The target is a carrier domain-containing protein from Psychrobacter, and the sequence used may be just one domain of it.

Target sequence: MTHEKIMKLVANTIEETFMVDATEVTRDTVAIDISGWDSLSHTILLSNIEDQLDQTLDLEELDFKNVGDLVDFIIKQVNSSL

The site is mostly helical. It combines the target's nonpolar L40 and I44, polar T17, T43 and S47, and acidic E50 and D51, bordered by loop residues including M19, D54, T56, L57 and L59. The binder is a nanobody, numbered sequentially along its chain rather than by an antibody scheme.

Starting design: QVQLVETGGGLVQAGGSLRLSCATSGFTISKNITGWYRQAPGKERELVASITRRGRIGYADSVKGRFTISRDNAKNTISLEMNSLKPDDTAVYYCNIADPGGRLPHNWGQGTQVTVSS

Predicted starting complex, target first:
């Protein structure tokens, strides 16, 4: 899967989870920019991403600065599972 | 008909423990993101624990390490084990579908009162 496909999947999942406009989500977006994104709802977001990927993610690295870091983590994990 | 029946609340001393239970009918808990909310007097209802379709669990920072959510898919029940209770945990506790975006209508049960005395 490409960066573009994963970025789009993540942005759409953020839209569905937090009711925000996916077109406003960029690699530089941080959780504080999105109302309702806290440590608890982050777990819900990650599970929703797993549902879209149909793949369980290893979440041991939870210190993401922004959406771009999250996308890069997912790409690494998806590619290593192939 | 969706029905949610919360039980297990009560009066307990600070530092004590309680176990809440939620009997659900009219939907399948394993096919939904579910959780426990609480509402203290004069405050808005807040999500404190959730369990996702894939079994991933999350907690609000205020209860992390003290509360444990679980579910029994065969019995269609959700539980909340509460340890090291504090007066600030005093609230009515409700189970429901967990919806951090607030986009879905909820069918609330009566809730169960938890009162933690100092």

All structures and outcomes here are computed, and none has been checked by experiment. Each round makes substitutions in the binder and compares the result with the reference, the best design so far.

## Round 1: T52S and R56H

Problem: In CDR2, T52 packs against and hydrogen-bonds to target S47. R56 lies against target E50 and L59, forming a salt bridge to E50 and a hydrogen bond to the L57 backbone. What do T52S and R56H do to binding?

Solution: They impair predicted binding, and the variant cannot be placed reliably. Serine lacks threonine's methyl group, and histidine is shorter than arginine and mostly uncharged, so either could be responsible.

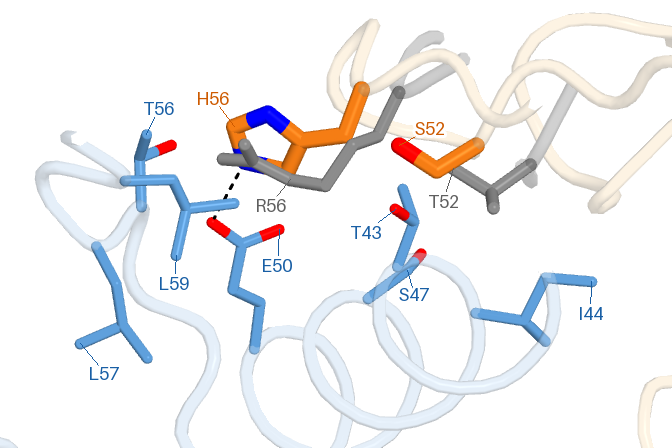
R56H and T52S near target S47, E50, L57 and L59, with old side chains gray, new ones orange and target residues blue. The close-ups each come from a single predicted structure, whose polar contacts are dashed; the text follows the consensus of the predictions, so the two can differ.

## Round 2: I33L and A98G

Problem: I33 in CDR1 packs against target I44, which A98 in CDR3 only grazes. Would I33L with A98G mature affinity?

Solution: No, predicted affinity erodes, and the docking is uncertain. Leucine branches differently and glycine removes a methyl group, so the pair may cover I44 less well.

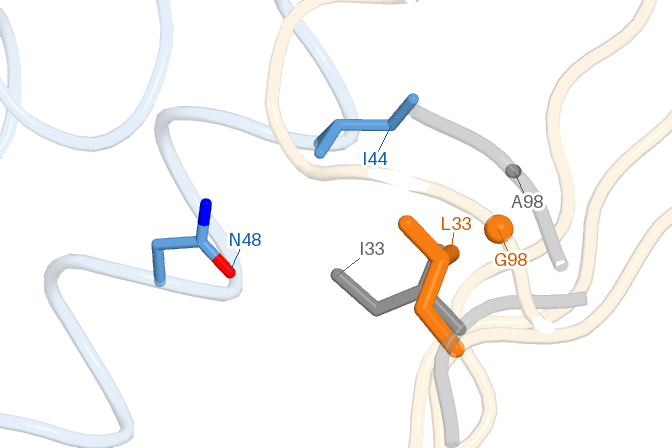
I33L and A98G beside target I44 and N48.

## Round 3: I33F and I57L

Problem: I33 rests on target I44, while I57 in CDR2 brushes target T43. Are I33F and I57L likely to hurt the interaction?

Solution: Yes, they are predicted to hurt it badly, leaving no dependable pose. A rigid ring may fit poorly where isoleucine sat, though I57L could contribute.

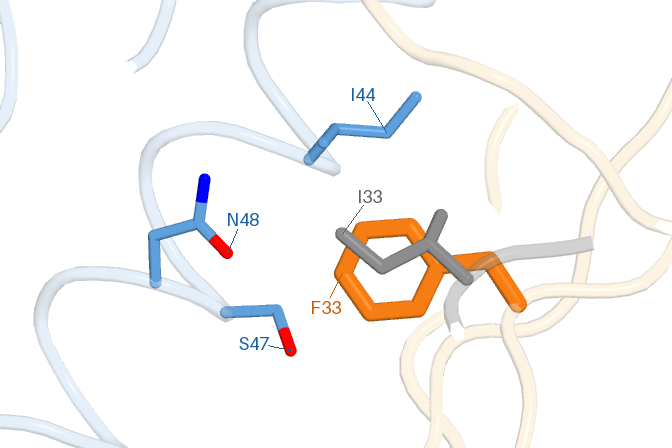
I33F with target I44, S47 and N48.

## Round 4: S50R and R53K

Problem: In CDR2, S50 sits against target I44 and R53 forms a salt bridge with target D51. How do S50R and R53K affect recognition?

Solution: Predicted recognition suffers greatly, and no clear binding mode emerges. Lysine keeps the charge at 53, so the likelier cause is a long, charged arginine crowding the nonpolar I44.

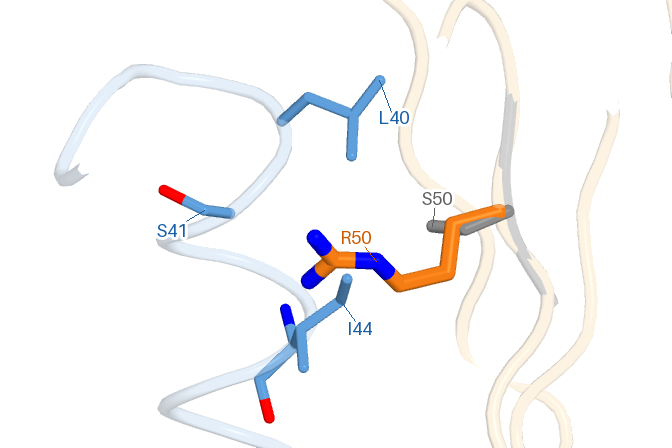
S50R overlaid on the reference's pose, near target L40, S41 and I44.

## Round 5: R53G and Y59T

Problem: R53 pairs with target D51, and Y59 in CDR2 lightly touches target S39 and L40. Do R53G and Y59T improve complementarity?

Solution: No, modelled binding worsens and the pose is unresolved. Glycine cannot form the salt bridge, a plausible cost, but the lost tyrosine ring may matter too.

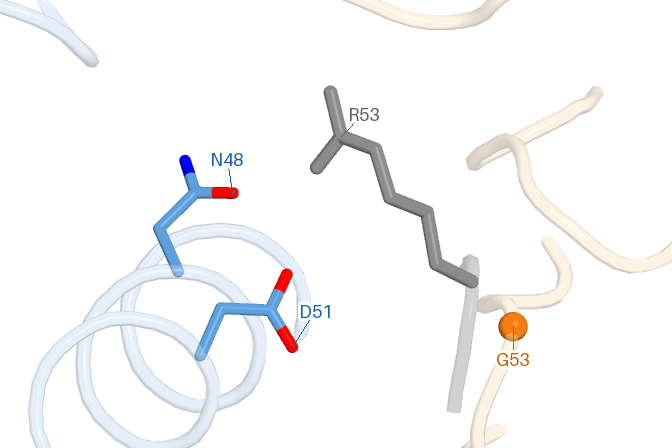
R53G near target N48 and D51.

## Round 6: I33F and R56S

Problem: I33 contacts target I44, and R56 reaches target E50, L57 and L59. How does the variant with I33F and R56S stack up against the reference?

Solution: It is predicted to fall far behind, with no trustworthy placement. Serine has neither arginine's charge nor its reach, and the ring at 33 may again be a poor fit.

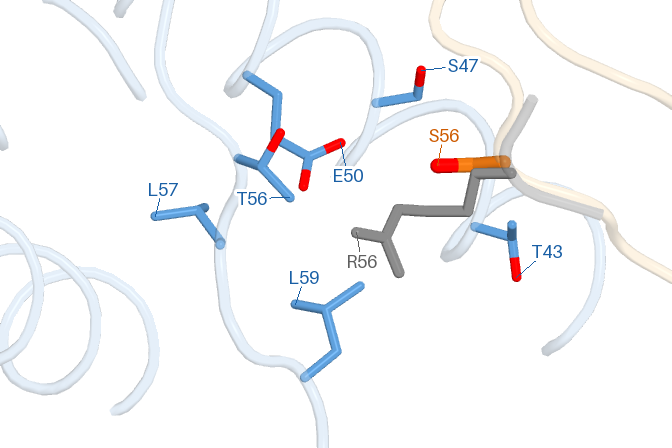
R56S overlaid on the reference's pose, near target E50, L57 and L59.

## Round 7: I33E and R54H

Problem: I33 covers target I44. R54 in CDR2 packs against target E50, forms salt bridges with D51 and D54, and hydrogen-bonds to T56. What do I33E and R54H do to binding?

Solution: They severely impair predicted binding, and the complex is ill defined. Both changes look unfavorable: one puts a charge against a nonpolar residue, and the other withdraws a positive charge from an acidic patch.

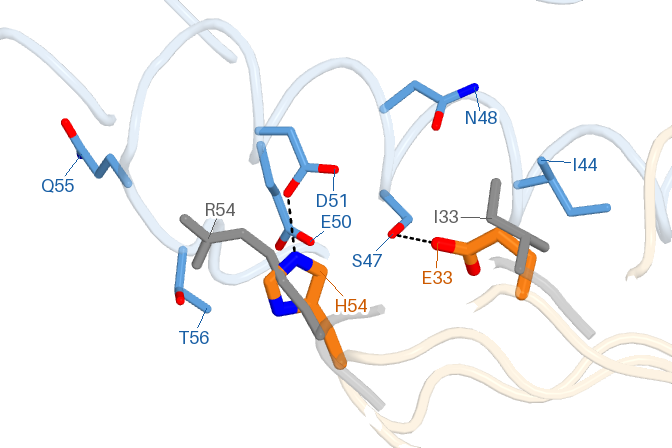
R54H and I33E with target I44, E50, D51 and T56.

## Round 8: K31T

Problem: K31 in CDR1 has no lasting contact with the target. Would K31T count as an affinity-maturing change?

Solution: No, predicted affinity stays about flat, and the reference is unchanged. Threonine makes no consistent contact either, which probably explains the indifference.

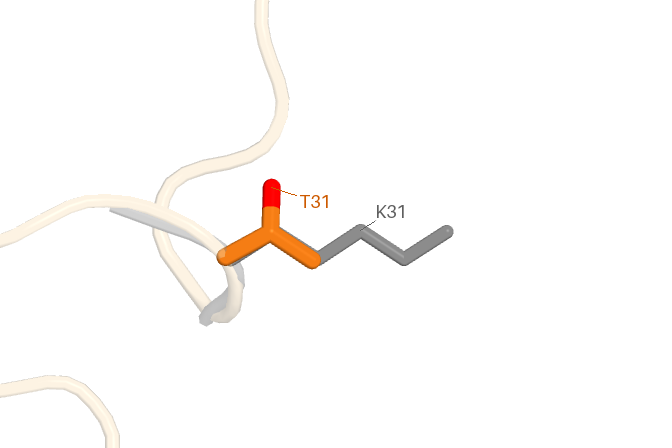
K31T, with no target residue close enough to draw.

## Round 9: I33G and Y59R

Problem: I33 packs on target I44, and Y59 skims target S39 and L40. Are I33G and Y59R likely to hurt the interaction?

Solution: Yes, the predicted harm is large, and the binder finds no settled position. Glycine offers no side chain to cover I44, while arginine may be unwelcome near the nonpolar L40.

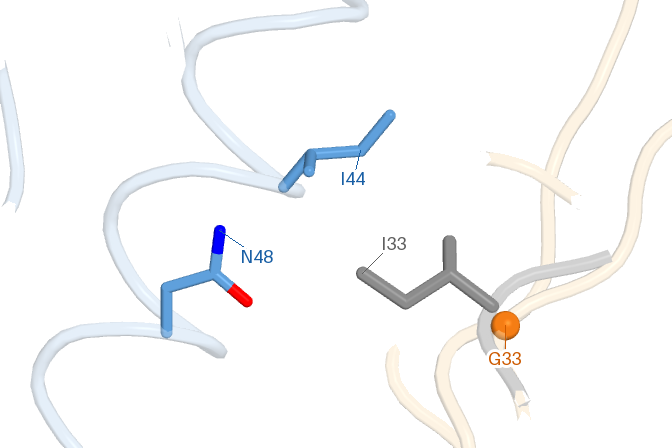
I33G overlaid on the reference's pose, beside target I44 and N48.

## Round 10: R56P and G58S

Problem: R56 engages target E50, L57 and L59, while G58 in CDR2 just reaches target L40 and T43. What happens to recognition with R56P and G58S?

Solution: Predicted recognition suffers greatly, with no credible docking. Proline gives up the salt bridge and constrains the backbone, which could mask any effect of serine at 58.

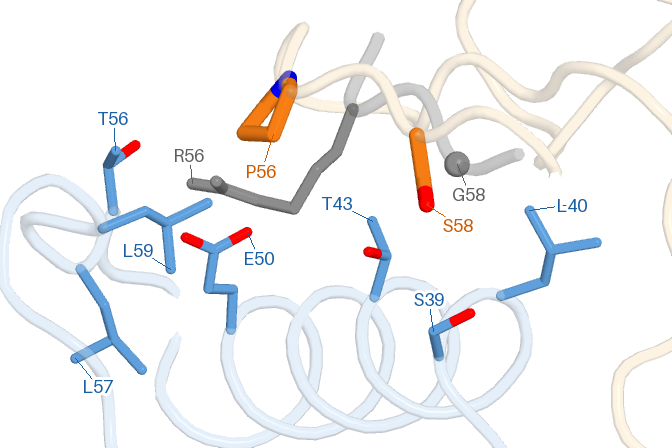
R56P and G58S near target L40, T43, E50, L57 and L59.

## Round 11: G101Y

Problem: G101 in CDR3 forms a backbone-to-backbone hydrogen bond with target T17. Does G101Y improve complementarity?

Solution: No, computed binding worsens and the pose becomes doubtful. Such a close backbone approach may leave little room for a side chain, or need a conformation that favors glycine.

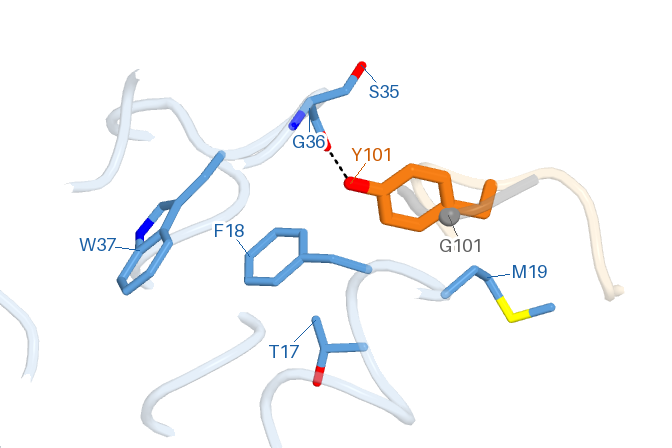
G101Y near target T17, F18, M19 and W37.

## Round 12: T34M

Problem: T34 in CDR1 makes no steady contact with the target. How does the T34M variant compare with the reference?

Solution: It is ahead in predicted binding and becomes the reference. M34 also stays off the target, and R56 loses its packing on target L59, so the contacts do not explain the gain. Methionine might support the loop from within the nanobody.

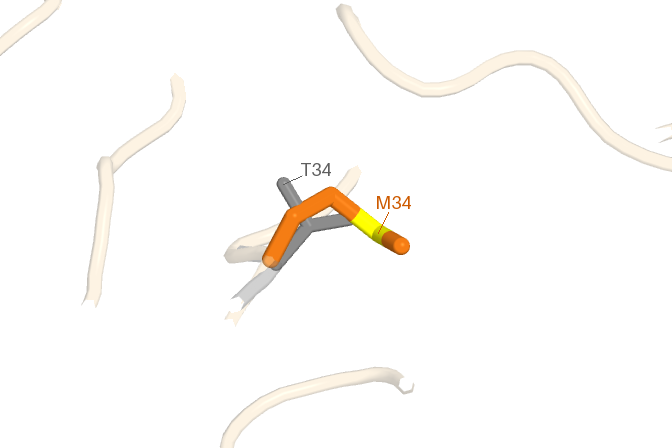
T34M, with no target residue within drawing range.

## Round 13: I29V and A98W

Problem: I29 in CDR1 does not engage the target, and A98 only grazes target I44. What do I29V and A98W do to binding?

Solution: They greatly enhance predicted binding, and both are carried forward. W98 packs against target T17 and I44, while V29 stays out of contact. R56 regains target L59, but P100 leaves target S41 and I44, and G101 loses its hydrogen bond to T17. The broad tryptophan ring probably fills space that alanine left open, though its effect is not separated from I29V.

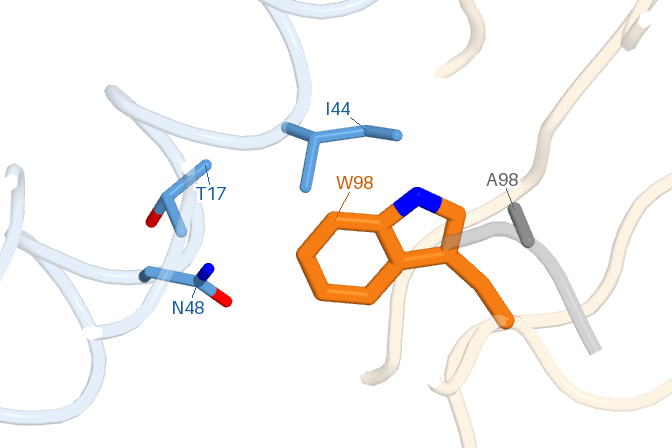
A98W with target T17, I44 and N48.

## Round 14: Y59L and W98Q

Problem: Y59 lies at the edge of target S39 and L40, and W98 spans target T17 and I44. Would Y59L with W98Q mature affinity?

Solution: No, predicted affinity erodes sharply, and no reliable pose remains. Polar glutamine is probably a poor substitute for the ring against I44, although Y59L may share the blame.

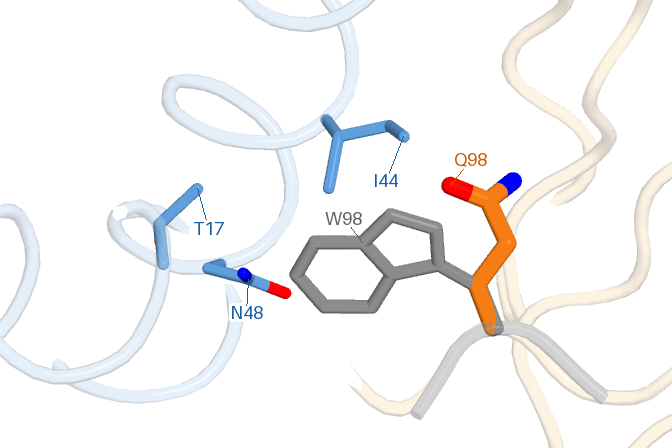
W98Q overlaid on the reference's pose, near target T17, I44 and N48.

## Round 15: G58A and D99S

Problem: G58 makes marginal contact with target L40 and T43, and D99 in CDR3 has no steady partner on the target. Are G58A and D99S likely to hurt the interaction?

Solution: No, they are predicted to help, and both join the reference. A58 packs on L40 and T43, while S99 stays clear of the target. G101 recovers its hydrogen bond to target T17, and S50 eases away from target I44. The added methyl group may fill a small gap, and shedding a negative charge may also suit this acidic target.

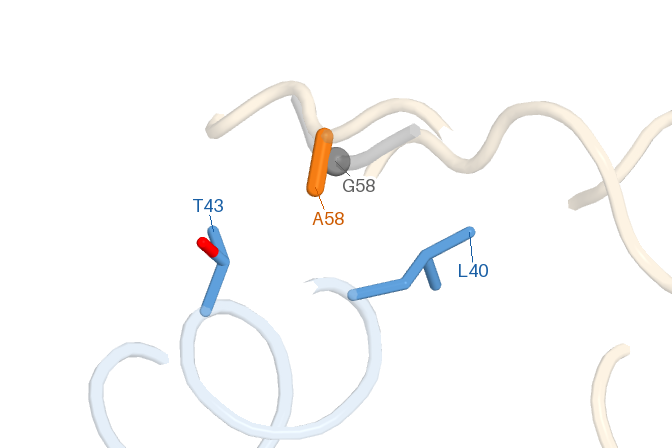
G58A with target L40 and T43.

## Round 16: S50N and R53S

Problem: S50 now only brushes target L40 and I44, and R53 keeps its salt bridge to target D51. How do S50N and R53S affect recognition?

Solution: Predicted recognition suffers. N50 packs on I44, but S53 scarcely reaches D51, and R56 slips off target L59. The lost salt bridge plausibly outweighs the added packing.

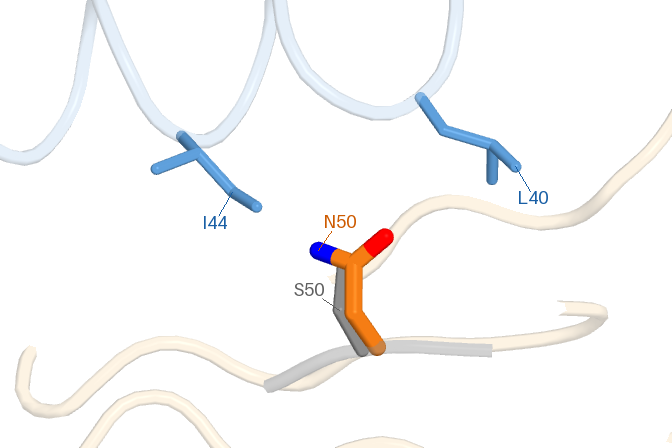
S50N beside target L40 and I44.

## Round 17: P100T and G101S

Problem: In CDR3, P100 now packs on target M19, and G101 hydrogen-bonds to the backbone of target T17. Do P100T and G101S improve complementarity?

Solution: No, modelled binding is much worse. T100 packs on T17 and M19, but S101 holds no steady contact. In CDR2, T52 loses packing on target I44, R54 on D51, and R56 on S47. Proline and glycine may set a loop shape that helps seat the whole binder.

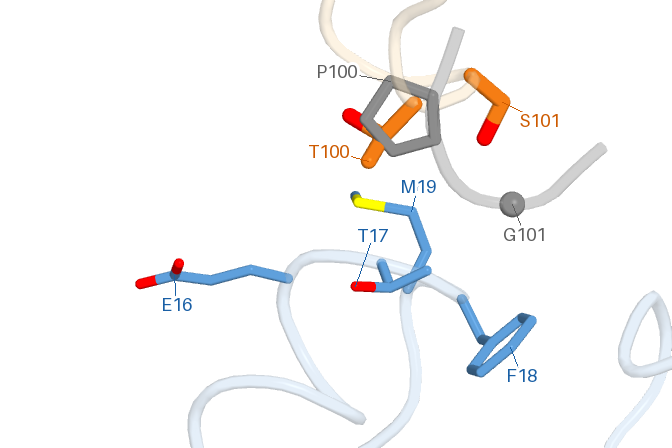
P100T and G101S near target E16, T17, F18 and M19.

## Round 18: R54E and R56I

Problem: R54 packs on target E50 and D51, with a salt bridge to D51 and a hydrogen bond to T56. R56 lies along target S47, E50 and L59, pairing with E50 and hydrogen-bonding to the L57 backbone. How does the variant with R54E and R56I stack up against the reference?

Solution: It is far behind in predicted binding and cannot be docked convincingly. Glutamate probably repels the acidic patch, and isoleucine cannot replace arginine's polar bonds.

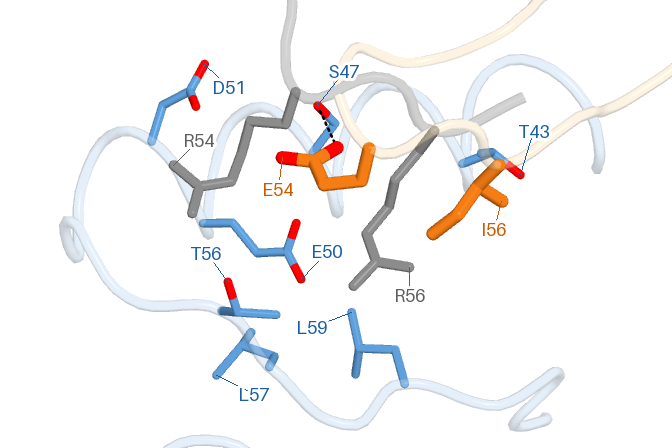
R54E and R56I near target E50, D51, T56, L57 and L59.

## What the target wants

The best design is the reference from round 15, carrying I29V, T34M, G58A, A98W and D99S. It is predicted to bind far better than the start, with a confidently modelled interface.

Final design: QVQLVETGGGLVQAGGSLRLSCATSGFTVSKNIMGWYRQAPGKERELVASITRRGRIAYADSVKGRFTISRDNAKNTISLEMNSLKPDDTAVYYCNIWSPGGRLPHNWGQGTQVTVSS

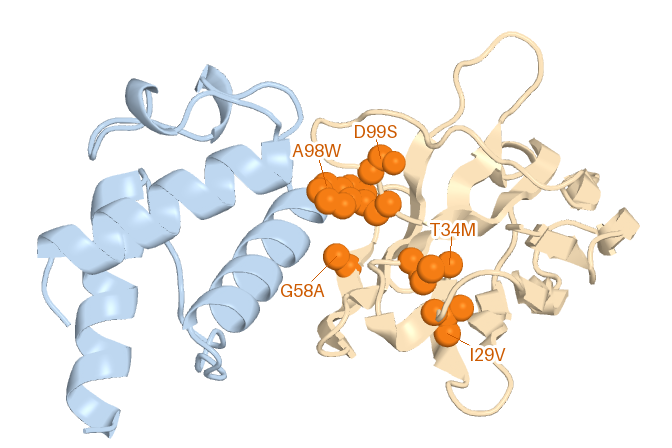
The whole final complex, with the target pale blue, the binder pale orange and side chains that differ from the start as orange spheres.

The predictions favor nonpolar cover for the target's I44, L40 and T43. On the binder, that means isoleucine at 33 and a broad tryptophan at 98 against I44, framework L47 against L40, and a small alanine at 58 against L40 and T43. T52 adds packing and a hydrogen bond to target S47.

For the acidic patch at target E50 and D51, they favor long, positive arginines at binder positions 53, 54 and 56. Near target M19 and T17, they favor keeping P100 and G101. Methionine at 34 helps without a steady contact.

They argue against removing or reversing those positive charges, placing charged residues against target I44, reshaping I33, or adding a side chain at 101. Most of these preferences come from paired substitutions, so they are firmer as a pattern than for any single position.